# Side-chain changes in an antibody Fv modelled against an oxidoreductase

The target is a pyridine nucleotide-disulphide oxidoreductase dimerisation domain-containing protein from Pseudomonadota, possibly a single domain of it.

Target sequence: MFTNPPLARVGLSESEARRQGIAVRVAKLPMRNVLRTQATDKTGGFMKVVVAANTDRILGFTMIGSEAGEVMAVIQTAMLAELPHAKLRDAVIAHLTVAEGLGPLLAGVTAQTDLDAVASY

Starting Fv, numbered sequentially along each chain: VH: EVQLVESGGGLVQPGGSLRLSCAASGFTYNDDDSHWVRQAPGKGLEWVASIGLFSGNTYYADSVKGRFTISADTSKNTAYLQMNSLRAEDTAVYYCARSNPFLPSDLYFAYWGQGTLVTVSS VL: DIQMTQSPSSLSASVGDRVTITCRASQSTDNGVAWYQQKPGKAPKLLIYSDSTLLSGVPSRFSGSRSGTDFTLTISSLQPEDFATYYCQQRYGGTDTFGQGTKVEIK

Folding the sequences together gives this model.
């Protein structure tokens, strides 16, 4: 079923990962925070990523928003290559694409890790 | 406006079967989970079963494993609970519930129906 | 499996009182706790998720907190409409578990 904005999902949701007992970190970015969506006035939706806490591998991705399938293909490729999320976070993705939002999204995974480390001291 | 409506409850003898339905409306996406939660008269809430609407993965409470089967037909926006080998302790109001994927976490029962009563007695 | 032990089982309080309800998990987990309100004859309603995050539209007198395996729901100034039963809930592995409930009665 085609929706507007479209839904794309690969891998595990947060719910599924937690039901499997996998320790995960999760980050979410509203589509309104992606520069391309502001330029096209297609700001509805979000990106959400699930990362294994112990291996830093991407376990799943869900997106509702403009170009969701194209953005998912980037994640799906990174998952096939078993890239740690930080390598994708640090990739230089073309400016003014919806996929550019993957950088800020994946930075949210790192920020949670830094916050958790500070709280633990 | 989202809405969940349960149906199929009623009186049944021990060892009998019932099928509950949960009709969903107002949900644009099926990327979340559907759940059944029951409440025996005068008692607390007990989770029964869940199904991932995208994945089809199912999960059951130990008290119902092997007797109950959760399923969904996303083309009809409906989830089902097939209850077999019913026992008196299965007497309860059965609620269906859905998570909300737009919240930061989707581990919780964000939407609830009004429930359907199942009574198991001789 | 995880056990959620909720206390007290019931309490009576006056309008304006601060009310505290505690839920204790039998194991430490990273998963957050949710709090639900249920009025007689009605379905439960989500108030708080992820320990302390208030659902939109829930009055600010409700708050949640976590200390280790102890989770607390607080109503800062009890109102007549807060007469209800409150449940905590946590997911652990393949199961969801509710506390036994706390009935709040207004004098």
């Amino acid at each position: 079923m085609f929706t507007n904005p479209p839904l794309a999902r690969v891998g595990l949701s947060e719910s599924e990962a937690r039901r499997q007992g996998i320790a995960v970190r999760v980050a979410k970015l509203p589509m309104r925070n992606v520069l391309r969506t502001q330029a096209t006035d297609k700001t509805g939706g979000f990106m959400k990523v699930v990362v294994a806490a112990n291996t830093d591998r991407i376990l799943g991705f869900t997106m509702i928003g403009s170009e969701a399938g194209e953005v998912m293909a980037v994640i799906q490729t990174a998952m096939l290559a078993e890239l740690p999320h930080a390598k994708l976070r640090d990739a230089v993705i073309a400016h003014l694409t919806v996929a550019e939002g993957l950088g800020p999204l994946l930075a949210g995974v790192t920020a949670q890790t830094d916050l958790d480390a500070v709280a633990s001291y | 406006e989202v809405q969940l409506v349960e149906s199929g409850g009623g009186l049944v003898q021990p060892g009998g079967s019932l099928r509950l339905s949960c009709a969903a409306s107002g949900f644009t996406y099926n990327d979340d989970d559907s759940h059944w939660v029951r409440q025996a008269p005068g008692k607390g809430l007990e989770w029964v079963a869940s199904i991932g609407l995208f994945s089809g993965n199912t999960y059951y409470a130990d008290s119902v494993k092997g007797r109950f089967t959760i399923s969904a037909d996303t083309s009809k926006n409906t989830a089902y609970l097939q209850m077999n080998s019913l026992r008196a302790e299965d007497t309860a109001v059965y609620y269906c519930a859905r998570s909300n994927p737009f919240l930061p976490s989707d581990l919780y029962f964000a939407y609830w129906g009004q429930g359907t009563l199942v009574t198991v007695s001789s | 499996d995880i056990q959620m032990t909720q206390s007290p089982s019931s309490l009576s309080a006056s309008v304006g009182d601060r009310v505290t309800i505690t839920c204790r998990a039998s194991q430490s987990t990273d998963n957050g706790v949710a709090w639900y309100q249920q009025k007689p004859g009605k379905a439960p309603k989500l108030l708080i998720y992820s320990d302390s995050t208030l659902l939109s539209g829930v009055p600010s007198r409700f708050s949640g907190s976590r200390s280790g395996t102890d989770f607390t729901l607080t109503i800062s100034s009890l109102q007549p409409e807060d007469f209800a039963t409150y449940y905590c809930q946590q997911r652990y592995g393949g199961t969801d578990t509710f506390g036994q409930g706390t009935k709040v009665e207004i004098k």

All structures here, and the effects of all changes, come from computational prediction rather than measurement.

1. The first variant combines VH Tyr59Gln in CDR-H2 with VH Phe102Met in CDR-H3, and its predicted binding is much weaker than that of the starting design. In the starting complex, VH Tyr59 lies against Arg19 on a target helix. VH Phe102 rests on target strand residues Phe46 and Ile64, while its backbone hydrogen-bonds to target Lys28. The model cannot place the variant reliably, so its new contacts are unknown. Trading two rigid rings for flexible chains may remove support at both sites, but the cost cannot be divided between them. The starting design remains the current lead.

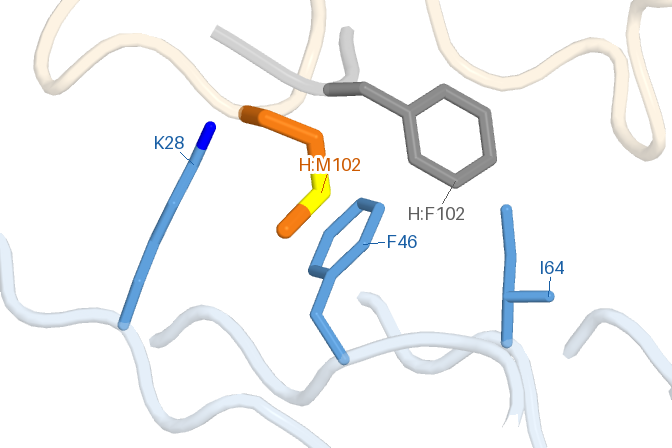
VH Phe102Met beside target Lys28, Phe46 and Ile64, with the old side chain in gray, the new one in orange and target residues in blue. Here and below, any dashes link polar atoms that lie close in one sampled model; the text goes by what most predictions agree on, which may be fewer bonds.

2. VH Phe102Ile, made alone, is predicted to be deleterious. Isoleucine keeps the backbone hydrogen bond to target Lys28 but loses the packing against target Phe46 and Ile64. Both side chains are nonpolar, so the likely difference is shape: a short, β-branched group cannot reach across the surface that a phenyl ring covers. The change is dropped.

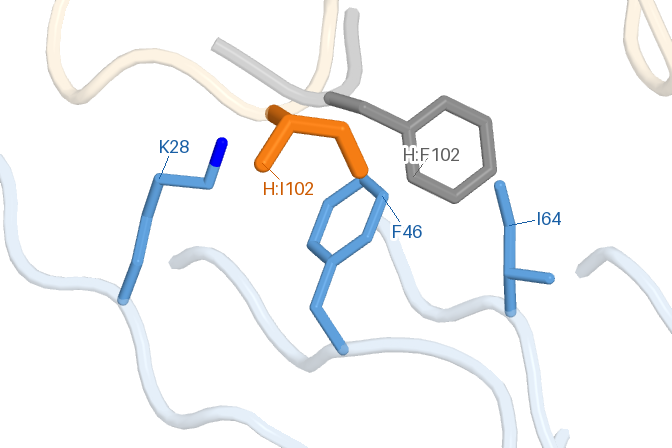
VH Phe102Ile with target Lys28, Phe46 and Ile64.

3. Pairing VH Asp31Glu in CDR-H1 with VH Phe102Trp is predicted to be neutral. VH Glu31 touches target Leu7 just as the aspartate does. VH Trp102 retains the bond to target Lys28 and the contacts with Phe46 and Ile64, and it extends to Gly45. The site appears to have room for a larger aromatic ring, although the pair brings no net advantage and is not kept.

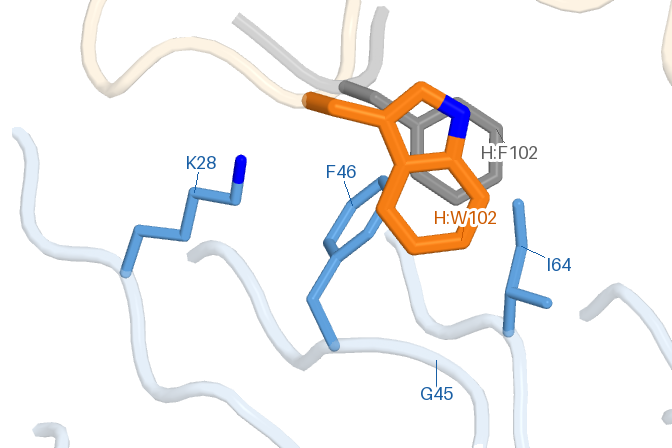
VH Phe102Trp with target Lys28, Gly45, Phe46 and Ile64.

4. With VH Asp31Phe and VH His35Asn, both in CDR-H1, predicted binding is essentially unchanged. Where aspartate meets only target Leu7, VH Phe31 also covers Phe46, Thr62 and Ile64, and its backbone bonds to Arg9. VH residue 35 only grazes target Arg19 in either form. Elsewhere, VH Asp33 gains a salt bridge to target Arg19, and VH Asp106 loses its hydrogen bond to the backbone of target Ser15. Gains and losses may cancel, and a broader contact surface need not mean a better design. The current lead stands.

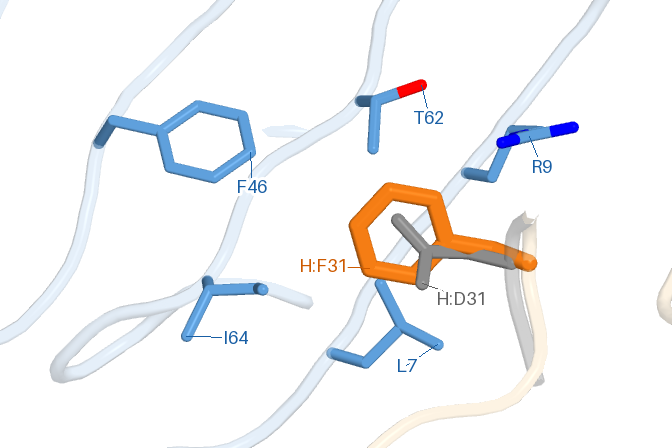
VH Asp31Phe with target Leu7, Arg9, Phe46, Thr62 and Ile64.

5. The single change VH Phe102Leu is expected to hurt binding. Leucine gives up the contacts with target Phe46 and Ile64, and the backbone bond to target Lys28 dwindles to a marginal approach. Isoleucine and leucine each lose this packing, whereas tryptophan preserves it, which suggests that the position needs the breadth of an aromatic ring as well as hydrophobicity. Phenylalanine stays.

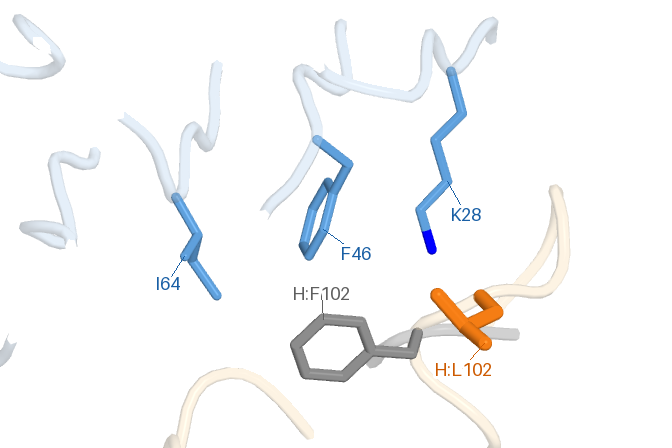
VH Phe102Leu with target Lys28, Phe46 and Ile64.

6. A variant carrying VH Tyr29Asp in CDR-H1 and VH Pro101Gly in CDR-H3 is far less likely to bind, by the model. In the current lead, VH Tyr29 nestles against target Thr3, Leu7 and Ile64 and hydrogen-bonds to the backbone of Pro5. The backbone of VH Pro101 bonds to target Lys28. No dependable binding arrangement emerges for the variant. Aspartate would bring charge to a largely nonpolar patch, and glycine could loosen a loop that proline restrains. Either or both may be responsible, and both are discarded.

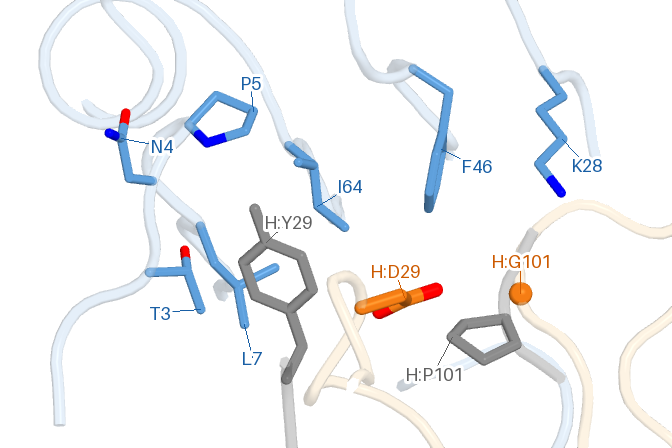
VH Tyr29Asp and Pro101Gly with target Thr3, Asn4, Pro5, Leu7, Lys28, Phe46 and Ile64.

7. Predicted binding is weaker with VH Leu103Val in CDR-H3. VH Leu103 engages target Lys28 through a backbone hydrogen bond, whereas valine makes only faint contact with it. A side chain can influence a bond that it does not itself form: branching close to the main chain may alter the loop's preferred shape and draw the backbone away from the lysine. Leucine is retained.

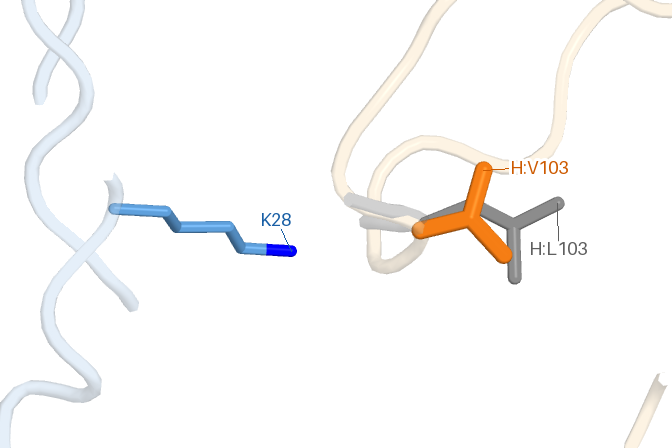
VH Leu103Val with target Lys28.

8. VH Tyr29Arg makes the Fv less likely to bind, by the model. Arginine finds no consistent partner to replace the tyrosine's contacts with target Thr3, Pro5, Leu7 and Ile64, and the Fv shifts on the target. VH Pro101 and Phe102 lose their backbone bonds to target Lys28, and VH Phe102 leaves target Phe46. New contacts form, from VH Trp47 to target Arg19 and from VH Asp106 to target Ser15, but VH Asp33 comes near the like charge of target Glu16. Because one change causes all this, the tyrosine appears to anchor the orientation of the whole Fv. It stays in the current lead.

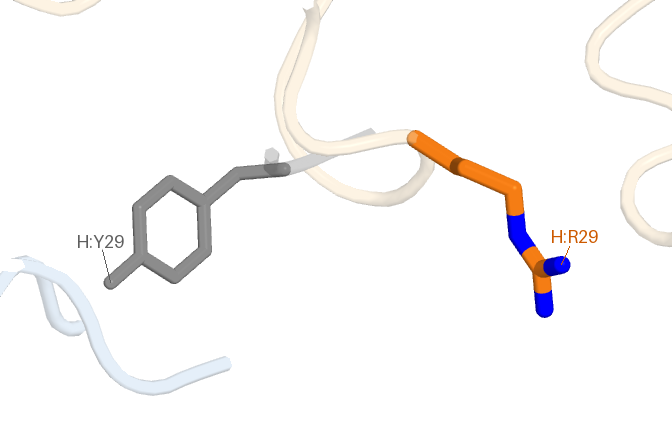
VH Tyr29Arg, with the old binder overlaid on the new pose and no target residue near enough to be drawn.

9. Together, VH Asp31Asn and VH Tyr59Arg are predicted to be strongly deleterious. The original residues contact target Leu7 and Arg19, respectively, and the variant's placement is too uncertain to assign new contacts. Arginine at VH 59 would put a positive charge beside target Arg19, where tyrosine offers an uncharged face. VH 31 tolerates other replacements in variants 3 and 4, while both variants lacking VH Tyr59 fare very poorly. This casts suspicion on the loss of the tyrosine, although it is never changed alone. Neither change is adopted.

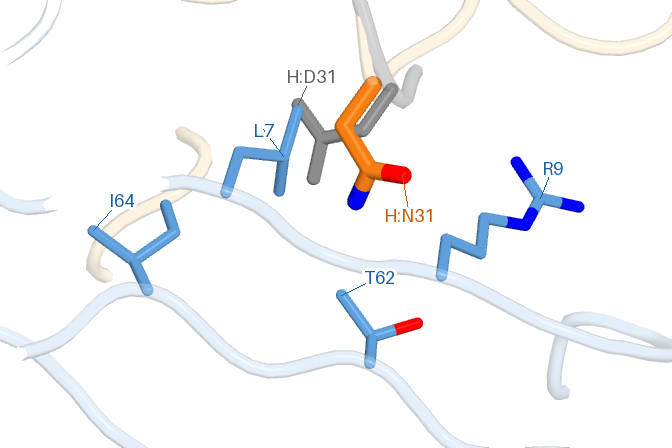
VH Asp31Asn with target Leu7, Arg9, Thr62 and Ile64.

10. Two CDR-H1 changes, VH Tyr29Leu and VH Asp33Leu, give weaker predicted binding. VH Leu29 makes no lasting contact with the target, and VH 33 trades a hydrogen bond to target Ser15 for packing against Glu16. The Fv again moves. VH Asp31 leaves target Leu7, and VH Phe102 loses target Phe46 and its bond to Lys28. In exchange, VH Asn57 and Tyr59 bond to target Glu16, and VH Trp47 meets target Arg19. The resemblance to variant 8 suggests that leucine cannot replace the tyrosine anchor, though the change at VH 33 may also contribute. The pair is set aside.

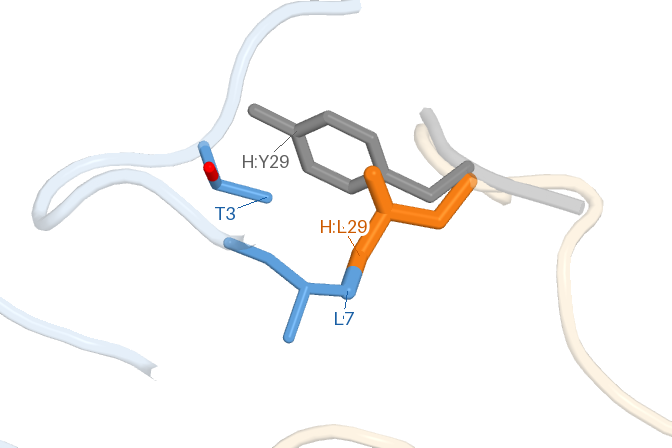
VH Tyr29Leu with target Thr3 and Leu7, the old binder overlaid on the new pose.

11. VL Asp30Tyr in CDR-L1 and VL Gly93Ala in CDR-L3 are jointly expected to hurt. VL Asp30 only brushes target Arg18, whereas the tyrosine reaches target Ala23, Asp116 and Ala117. VL 93 remains at the fringe of target Arg18 and Arg19. These contacts do not explain the decline, and the current lead is unchanged.

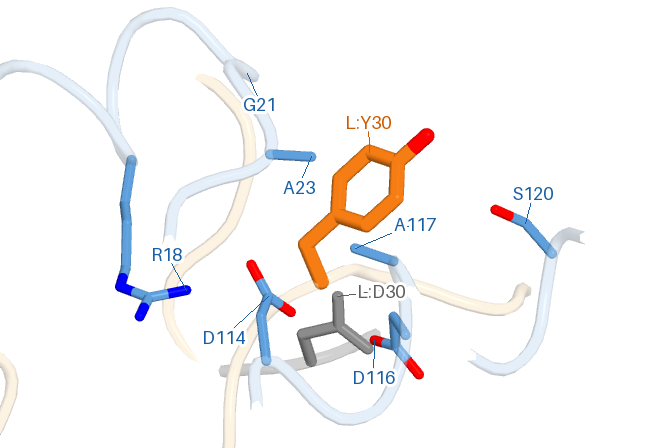
VL Asp30Tyr with nearby target residues including Arg18, Ala23, Asp116 and Ala117.

12. For VH Ser105His in CDR-H3 with VL Gly94Ser in CDR-L3, predicted binding is stronger. VH His105 preserves the serine's hydrogen bond to target Glu14 and also lays its ring against that residue. VL Ser94 keeps one backbone bond to target Arg19 but lacks the main-chain-to-main-chain bond made by glycine. Histidine's combination of hydrogen bonding and packing is a plausible source of the gain, but the two effects are not separated. Both changes enter the current lead.

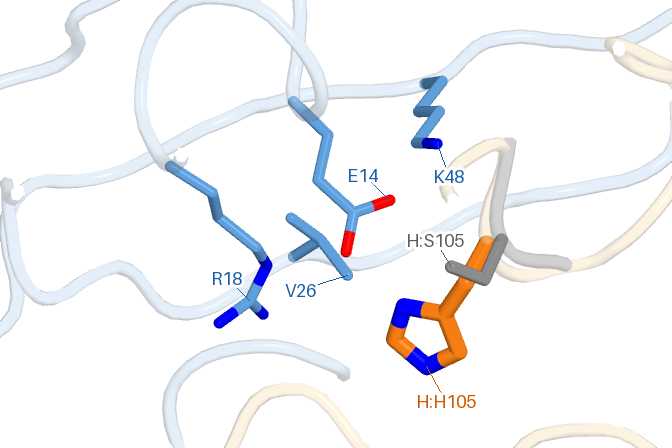
VH Ser105His with target Glu14, Arg18, Val26 and Lys48.

13. Adding VH Asp31Ile in CDR-H1 and VH Gly52Asn in CDR-H2 to the new lead is predicted to be beneficial. VH Ile31 keeps the contact with target Leu7 and adds a backbone bond to Arg9. VH Asn52 rests against target Glu16, where glycine has no consistent contact, and nearby VH Asn57 gains a hydrogen bond to the same glutamate. Isoleucine suits a nonpolar neighbour, but VH Phe31 also makes both contacts in variant 4 without a net gain. The benefit may therefore owe something to the closer fit around target Glu16. Both changes are carried forward.

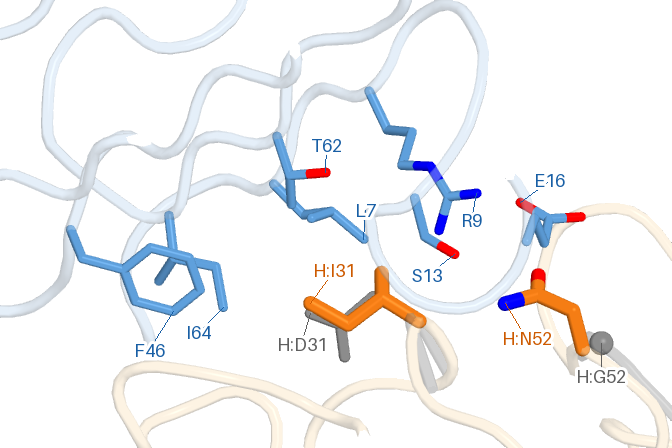
VH Asp31Ile and Gly52Asn with target residues including Leu7, Arg9 and Glu16.

14. VL Arg91Gln in CDR-L3 makes the current lead more likely to bind, by the model. The arginine hydrogen-bonds to target Ser15 and lies against target Arg19, bringing two positive charges together. Glutamine keeps both contacts and adds hydrogen bonds to the Ser15 backbone and to Arg19, probably turning a repulsion into a favorable pairing. CDR-H3 adjusts as well: VH Phe102 gives up its backbone bond to target Lys28, while VH Pro104 gains one and settles against target Leu115 and Asp116. The change is kept.

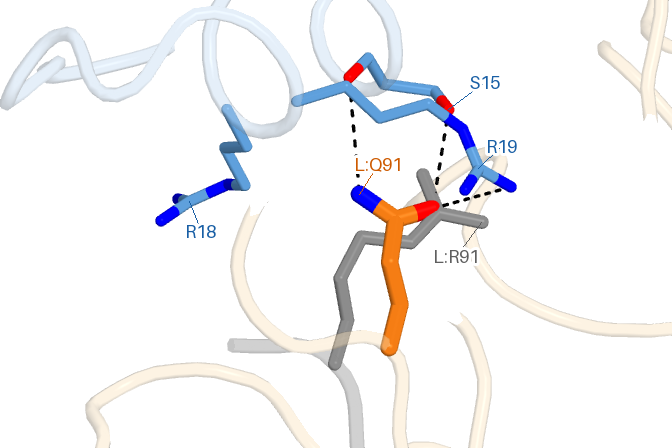
VL Arg91Gln with target Ser15, Arg18 and Arg19.

Variant 14 is the best design overall. It carries VH Asp31Ile, Gly52Asn and Ser105His with VL Arg91Gln and Gly94Ser. Its interface is modelled with confidence, and its predicted binding is much stronger than that of the starting Fv.

Final sequences: VH: EVQLVESGGGLVQPGGSLRLSCAASGFTYNIDDSHWVRQAPGKGLEWVASINLFSGNTYYADSVKGRFTISADTSKNTAYLQMNSLRAEDTAVYYCARSNPFLPHDLYFAYWGQGTLVTVSS VL: DIQMTQSPSSLSASVGDRVTITCRASQSTDNGVAWYQQKPGKAPKLLIYSDSTLLSGVPSRFSGSRSGTDFTLTISSLQPEDFATYYCQQQYGSTDTFGQGTKVEIK

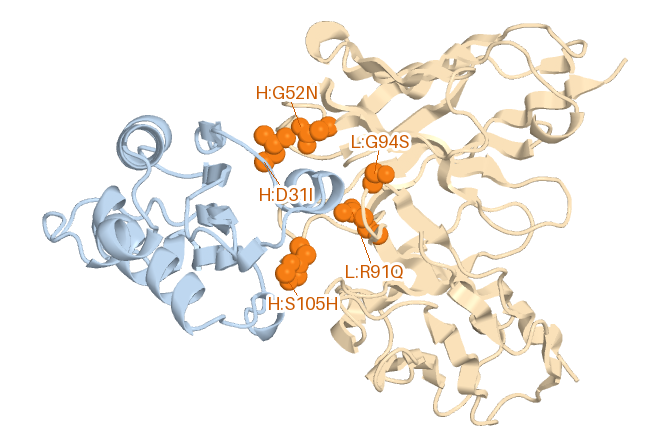
The final complex, with the target in pale blue, the binder in pale orange and side chains that differ from the start as orange spheres.

The predictions favor a binder that holds two kinds of target surface. On the nonpolar patch formed by target Leu7, Phe46 and Ile64, they favor aromatic anchors: tyrosine at VH 29 and phenylalanine at VH 102, where tryptophan also appears tolerated. VH 31 is more permissive, with isoleucine present in the best design. Beside this patch, CDR-H3 presents its backbone to target Lys28, which favors keeping VH Leu103 and, less certainly, VH Pro101.

Along the charged target helix from Glu14 to Arg19, the predictions favor polar partners that can also pack closely. Target Arg19 is best served by neutral glutamine at VL 91, alongside the ring of VH Tyr59 and a salt bridge from VL Asp96. Histidine at VH 105 against target Glu14 and asparagine at VH 52 against target Glu16 fit the same pattern, though each is supported only as part of a pair. The predictions disfavor aliphatic or charged replacements for the aromatic anchors, valine at VH 103, and positive charge next to target Arg19.